The target is a type II toxin-antitoxin system HicB family antitoxin from the Parcubacteria group.

Target sequence: MTKLKFTTKLPVSIFKEGEYFIAHTPALDISTSGDTYDEVRKRFREVVEIFFEETVRKGTLEEVLREFGWTRVRKQWMPPVVISHEPQEVRIAIPA

Starting minibinder sequence: GEEERQAFLRELKELIPEIRPVDRQIASIATEAHKQLGRGFDALAAYAAQGAINLIRRAGAKTKEMRELRAFLNRLVAWINS

Here is the predicted structure of the unmutated complex.
């Protein structure tokens, strides 16, 4: 069995929804949840590991990462660069 | 195969709206399972499905909707692992 080993930093948003937490990364479009902040961070690492293990095993890693905007630099995969994270004001017309 | 995947996707899509008013966290996790299954990431889908099964167990499977979703998710996980 051959595994790729590398370290990457992913953009992650962690939200509190009611009494539980959600972690989401746009770099892979993956979410998970947990009852505590520590649990959701642990589960986030687990789902990212599962993603890479599965795509390596299927031989689809490069195709999927490029589809998500990752680039390969010096034999390392780099996630998309986050330029900004800011609120946007939008006007929405909905019936009163 | 692909036919089974589509059948699982259709059934899960029908179950999610029924579970959402019962438990939003279970609905959120089931929604993630549906998304990853549709993308062909079966291991991710199984991980989410097991999470929802665990939440239903913790809640005691007290509603028809929870029991139906649990039965479905068990079949999905079994299919993925076959």
């Amino acid at each position: 069995m051959t595994k790729l080993k590398f370290t990457t930093k992913l953009p992650v948003s962690i939200f509190k929804e009611g009494e539980y937490f959600i972690a989401h990364t746009p770099a892979l479009d993956i979410s998970t949840s947990g009852d505590t902040y520590d649990e959701v961070r642990k589960r986030f690492r687990e789902v990212v590991e599962i993603f890479f293990e599965e795509t390596v095993r299927k031989g689809t890693l490069e195709e999927v990462l490029r589809e998500f905007g990752w680039t390969r630099v010096r034999k390392q995969w780099m996630p998309p660069v986050v330029i900004s994270h800011e609120p946007q004001e939008v006007r929405i017309a909905i019936p009163a | 195969g692909e036919e089974e995947r589509q059948a699982f996707l259709r059934e899960l899509k029908e179950l999610i709206p029924e579970i959402r008013p019962v438990d939003r966290q279970i609905a959120s996790i089931a929604t993630e399972a549906h998304k990853q299954l549709g993308r062909g990431f079966d291991a991710l889908a199984a991980y989410a499905a097991q999470g929802a099964i665990n939440l239903i167990r913790r809640a005691g499977a007290k509603t028809k909707e929870m029991r139906e979703l649990r039965a479905f998710l068990n079949r999905l996980v079994a299919w993925i692992n076959s």

All structures and binding outcomes here are computed predictions, and none has been measured experimentally.

## Step 1: Y47M

Is the binder predicted to bind the target better with Y47M?

Result: No, far worse, so the starting design remains the baseline. In helix 3 of the binder, Tyr47 hydrogen-bonds to target Glu46 and rests against Val47 and Ile50. With methionine, the binder cannot be placed reliably on the target. Losing the polar group may matter, but there are no new contacts to confirm this.

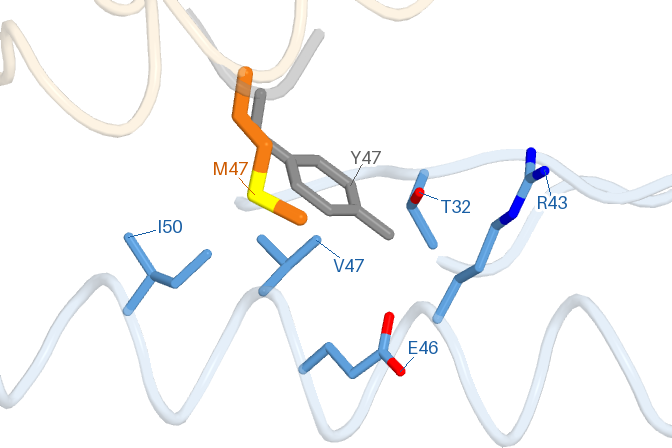
Y47M, with the old side chain in gray, the new one in orange, and target Thr32, Arg43, Glu46, Val47 and Ile50 in blue. Here and below, any dashes link polar atoms that lie close in one sampled model; the discussion ignores those that don't recur across predictions.

## Step 2: R58K

Is R58K predicted to be affinity-enhancing, affinity-reducing or affinity-neutral?

Result: Affinity-enhancing in the model, and this variant becomes the baseline. At this helix 3 position, arginine and lysine both form a salt bridge with target Asp35. Elsewhere, binder Tyr47 gains contact with target Arg43. The smaller charged group may fit more comfortably, though the contacts do not clearly explain the gain.

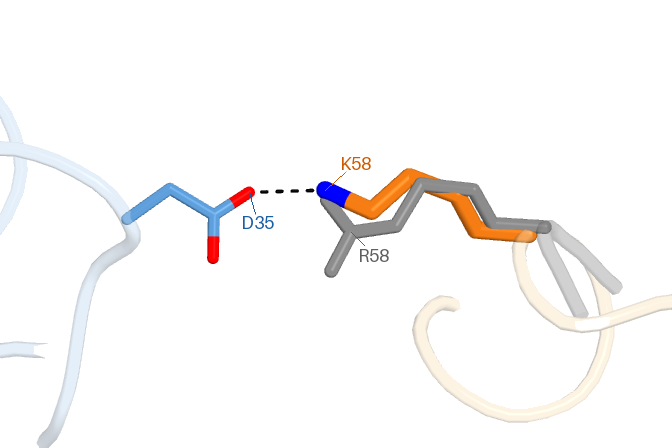
R58K beside target Asp35.

## Step 3: Y47D

Should the Y47D variant be considered a downgrade from the baseline?

Result: No, it is predicted to be essentially a lateral move, and Tyr47 stays. Aspartate gives up the hydrogen bond to target Glu46 and the contact with Val47, but still touches Ile50 and forms a salt bridge with Arg43. The new charge pair plausibly offsets the loss of the ring.

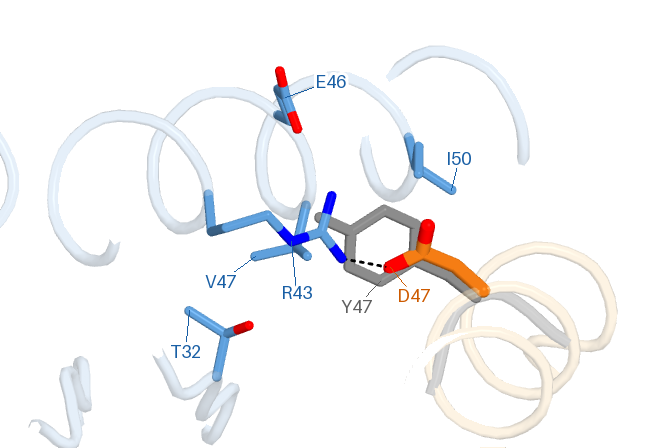
Y47D among target Arg43, Glu46, Val47 and Ile50.

## Step 4: E32Y

Does modeled binding improve with E32Y?

Result: No, it is predicted to be far worse, and the baseline stands. Binder Glu32, in helix 2, lies against target Ser31 and hydrogen-bonds to its backbone. The tyrosine variant yields no trustworthy bound structure. A bulky ring may be unable to reproduce glutamate's fit against this target strand.

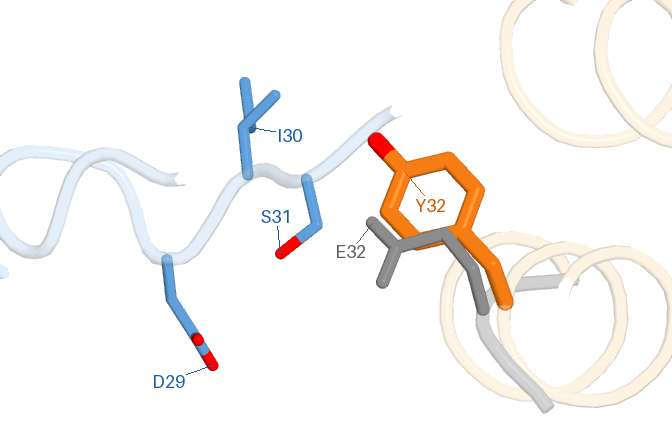
E32Y next to target Asp29, Ile30 and Ser31.

## Step 5: E32A

Is E32A expected to enhance affinity, reduce it or leave it unchanged?

Result: Predicted affinity falls sharply, so the substitution is dropped. Alanine loses the hold on target Ser31 and makes no lasting contact of its own. Other helix 2 contacts go too: the Gln25 hydrogen bond to target Ser33, and the Lys35 packing and Gln36 hydrogen bond at target Asp29. A new hydrogen bond from the backbone of binder Leu44 to target Glu54 does not compensate. Glu32 appears to help seat the whole helix.

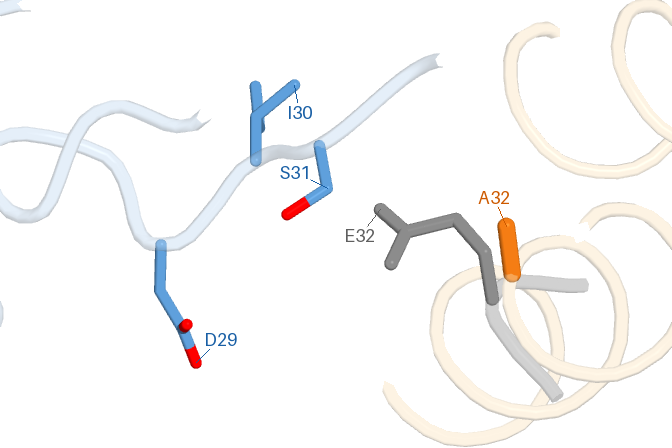
E32A alongside target Asp29, Ile30 and Ser31.

## Step 6: E32N

Does E32N count as a downgrade from the baseline?

Result: Yes, a predicted downgrade, and Glu32 stays. Asparagine only grazes target Ser31, and the same Gln25, Lys35 and Gln36 contacts disappear as with alanine. Binder Asp42 gains a salt bridge with target Lys58, but like charges also approach: binder Asp42 nears target Glu54, and binder Arg5 nears target Lys58. Polarity alone seems insufficient without glutamate's reach or charge.

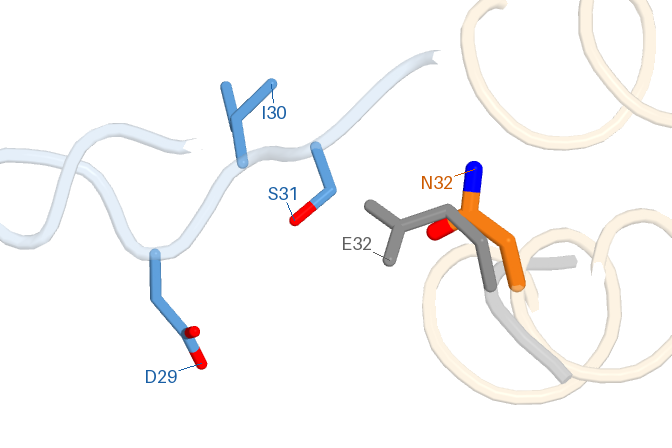
E32N with target Asp29, Ile30 and Ser31.

## Step 7: K58L

Is the binder expected to hold the target better with K58L?

Result: No, worse, so the binder keeps Lys58. Leucine cannot form the salt bridge with target Asp35 and finds no stable partner in its place. Binder Gln25 also loses its hydrogen bond to target Ser33. Since both lysine and arginine pair with Asp35, a positive charge seems to suit this target loop.

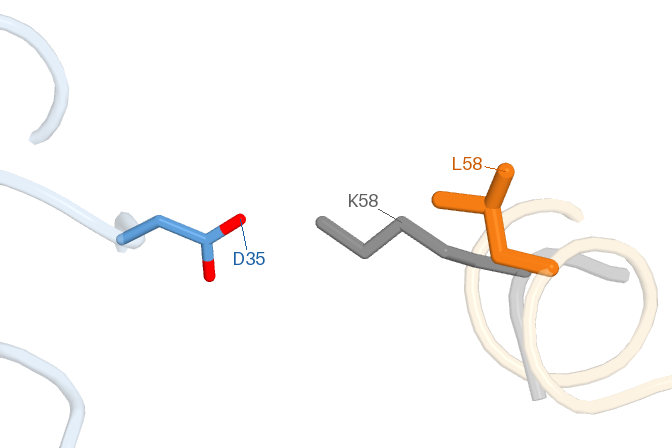
K58L near target Asp35.

## Step 8: F41T

Which category fits F41T in the model: affinity-enhancing, affinity-reducing or affinity-neutral?

Result: It is predicted to be affinity-reducing and is not kept. From the loop between binder helices 2 and 3, Phe41 nestles against target Phe51 and Val64. Threonine merely brushes Phe51 and Glu54, and is probably too small and polar to cover this hydrophobic patch. Binder Asp42 gains a salt bridge with target Lys58, but the Gln25 and Gln36 hydrogen bonds are lost, as is Tyr47's contact with target Arg43.

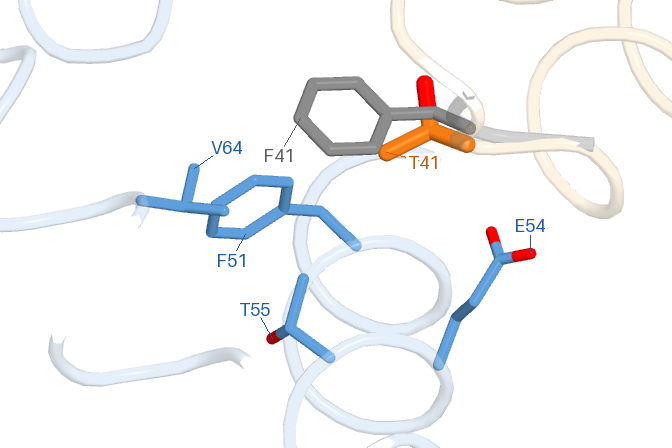
F41T with target Phe51, Glu54, Thr55 and Val64.

## Step 9: Y47R

Would Y47R be a downgrade from the baseline?

Result: No, the prediction is about level, and the baseline is unchanged. Arginine replaces tyrosine's hydrogen bond to target Glu46 with a salt bridge and still touches Ile50. However, it loses contact with target Val47 and brings a positive charge close to Arg43, so the effects may cancel. Tyrosine, aspartate and arginine can each engage one of the charged target residues here, which may be what methionine lacks.

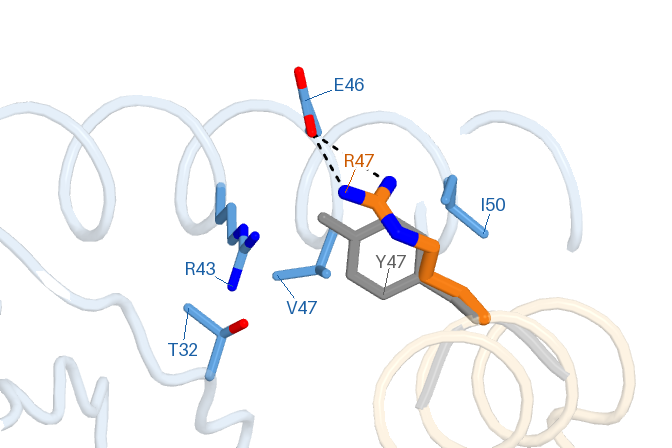
Y47R among target Arg43, Glu46, Val47 and Ile50.

## Step 10: A43V

Does A43V give better predicted binding?

Result: No, worse, and Ala43 is retained. Near the start of binder helix 3, alanine sits against target Glu54 and hydrogen-bonds to it through the binder backbone. Valine keeps both contacts and also reaches target Ile50. Neighboring binder Leu44 gains a backbone hydrogen bond to Glu54 but loses contact with target Ile30. The branched side chain may nudge the helix out of its close fit.

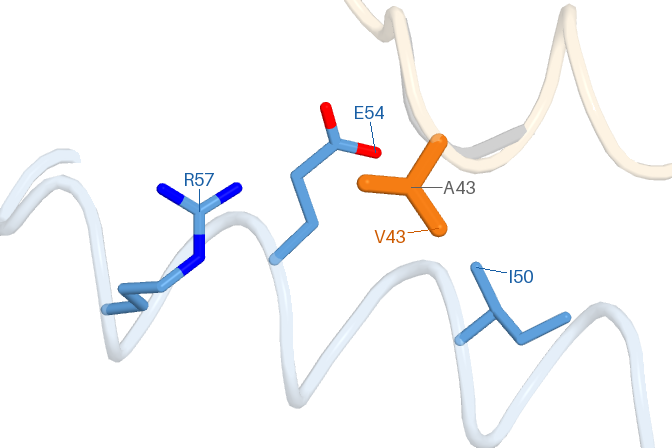
A43V beside target Ile50, Glu54 and Arg57.

## Step 11: Q25S

Does Q25S raise, lower or preserve computed affinity?

Result: It lowers computed affinity, so Gln25 stays. This helix 2 glutamine leans on target Tyr20 and hydrogen-bonds to Ser33. Serine still touches Tyr20 but bonds to the backbone of target Glu17 instead. Binder Ser28 also gains a hydrogen bond to Glu17, and binder Leu55 meets Tyr20. These additions apparently do not replace the longer side chain's link to Ser33.

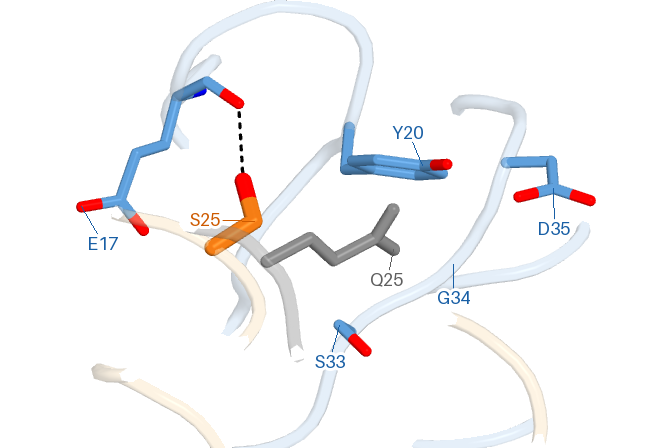
Q25S with target Glu17, Tyr20 and Ser33.

## Step 12: S28F

Should the S28F variant be considered a downgrade from the baseline?

Result: No, it is a large predicted upgrade and becomes the baseline. In binder helix 2, Ser28 scarcely reaches target Ile22, whereas phenylalanine lies across Ile22, Ser31 and Ser33. Binder Ile29 also gains contact with target Thr32, although Tyr47 no longer touches target Arg43. The ring likely fills space over the target's strands and buries surface that serine leaves exposed.

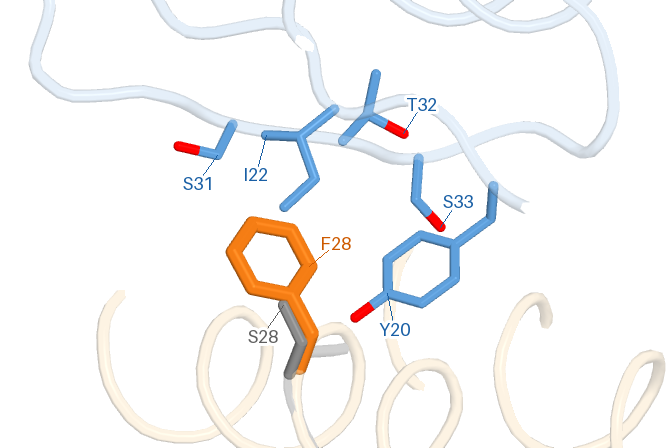
S28F with target Tyr20, Ile22, Ser31, Thr32 and Ser33.

## Step 13: K35R

Is the binder predicted to bind better with K35R?

Result: No, about the same, and Lys35 remains. This helix 2 lysine rests against target Asp29 and forms a salt bridge with it. Arginine preserves the bridge and trades the packing for a hydrogen bond to the Asp29 backbone. Either positive side chain seems adequate.

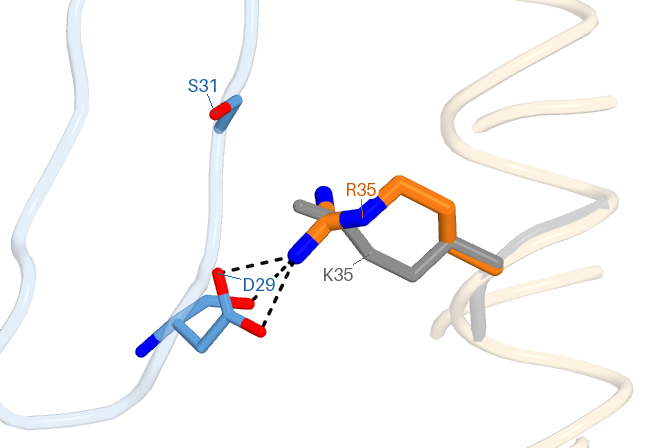
K35R beside target Asp29 and Ser31.

## Step 14: Q25W

Is Q25W modeled as affinity-enhancing, affinity-reducing or affinity-neutral?

Result: Strongly affinity-reducing by prediction, so it is set aside. Binder Gln25 contacts target Tyr20 and Ser33, while the tryptophan variant has no dependable placement to inspect. Its large, rigid ring may crowd the site. Together with the serine result, this suggests a preference for glutamine's length and polar tip.

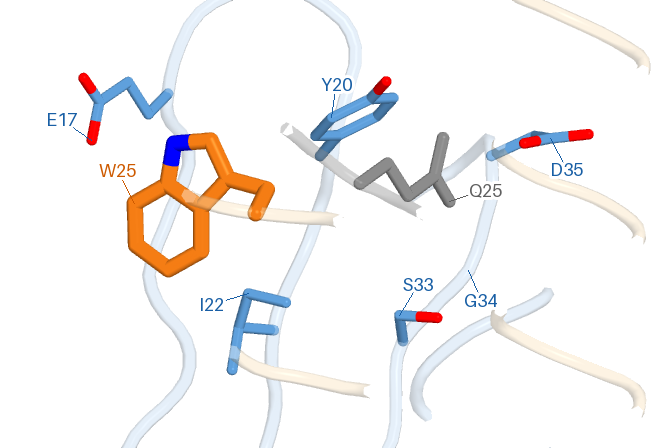
Q25W among target Glu17, Tyr20, Ile22 and Ser33.

## Step 15: G40N

Is G40N a downgrade from the baseline?

Result: No, it is modeled as a sideways move, and Gly40 stays. This binder loop residue hydrogen-bonds to target Lys58 through its backbone, and asparagine does the same. The contact needs no side chain, which probably explains the tolerance.

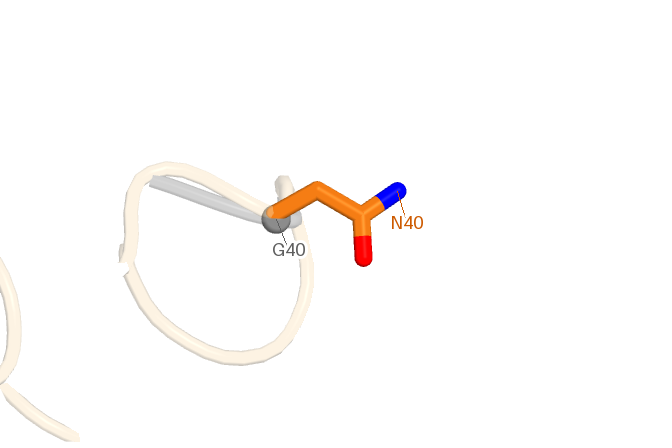
G40N, with no target residue near enough to be drawn.

## Step 16: I29Y

Does I29Y improve modeled binding?

Result: No, it comes out about the same and is not carried forward. Binder Ile29, in helix 2, touches target Thr32 and Ser33. Tyrosine loses the Thr32 contact, stays against Ser33, and adds hydrogen bonds to the Ser33 backbone and to target Arg43. Binder Tyr47 also touches and hydrogen-bonds to Arg43. The extra bonds bring no clear benefit, perhaps because these polar groups must give up water to form them.

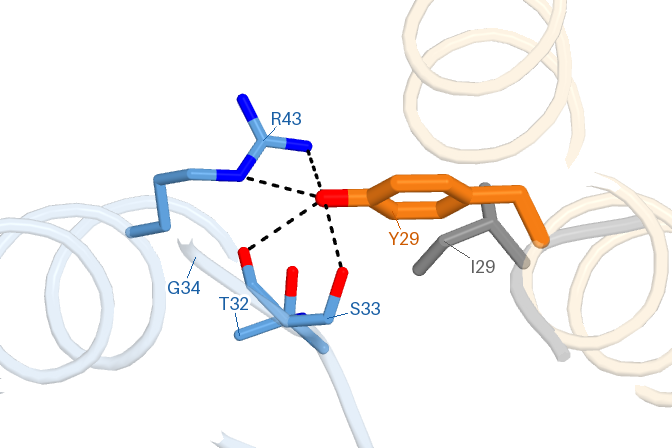
I29Y with target Thr32, Ser33, Gly34 and Arg43.

## Step 17: R39V

Is R39V expected to enhance affinity, reduce it or be neutral?

Result: It reduces predicted affinity, so Arg39 is kept. From the end of binder helix 2, arginine hydrogen-bonds to the backbone of target Leu28 and Asp29 and lies against Phe68. Valine makes no persistent contact, presumably because it is short and nonpolar. Binder Gln36 also loses its bond to the Asp29 backbone. Binder Lys35 gains such a bond and Tyr47 engages target Arg43, but these do not make up the difference.

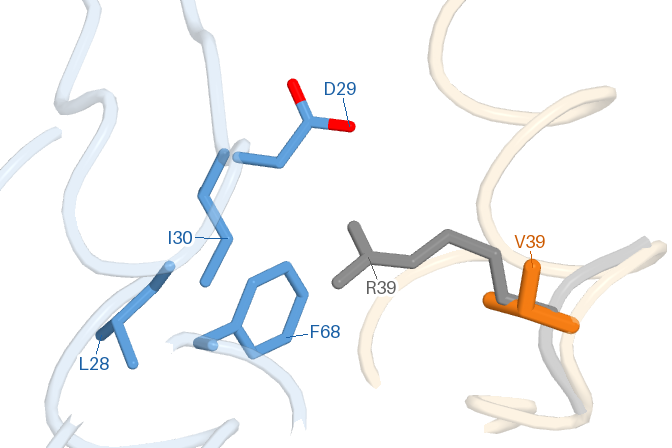
R39V near target Leu28, Asp29, Ile30 and Phe68.

## The best design

The best design carries R58K and S28F. It is predicted to bind far better than the start, and its interface is modeled with confidence.

Final sequence: GEEERQAFLRELKELIPEIRPVDRQIAFIATEAHKQLGRGFDALAAYAAQGAINLIRKAGAKTKEMRELRAFLNRLVAWINS

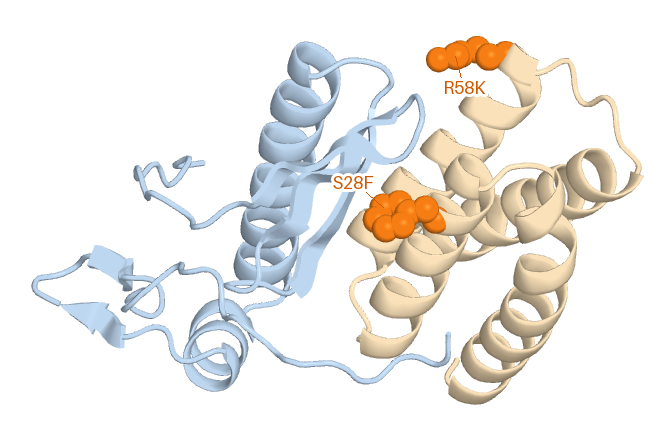
The final complex, with the target in pale blue, the binder in pale orange, and the S28F and R58K side chains as orange spheres.

## What does this target want from a binder?

Along the target's strands, the predictions favor an aromatic ring at binder position 28, covering target Ile22, Ser31 and Ser33. Around it they favor long polar side chains: Gln25 for target Ser33, Glu32 for the Ser31 backbone, and Arg39 for the Leu28 and Asp29 backbone. Positive charges suit the nearby acidic residues, with lysine or arginine at binder position 35 facing target Asp29, and preferably lysine at position 58 facing target Asp35.

Against the target's helices, the favored design places Phe41 on target Phe51 and Val64, and the small Ala43 against target Glu54. Binder Leu44 sits among target Ile30, Val47, Ile50 and Phe51, though no step varies it. Position 47 accepts tyrosine, aspartate or arginine, each able to pair with target Glu46 or Arg43. Tyrosine at binder position 29 and asparagine at 40 are tolerated without gain.

The predictions argue against shortening binder Gln25, Glu32, Arg39 or Phe41, placing bulky rings at 25 or 32, enlarging Ala43 to valine, and using methionine at 47 or leucine at 58.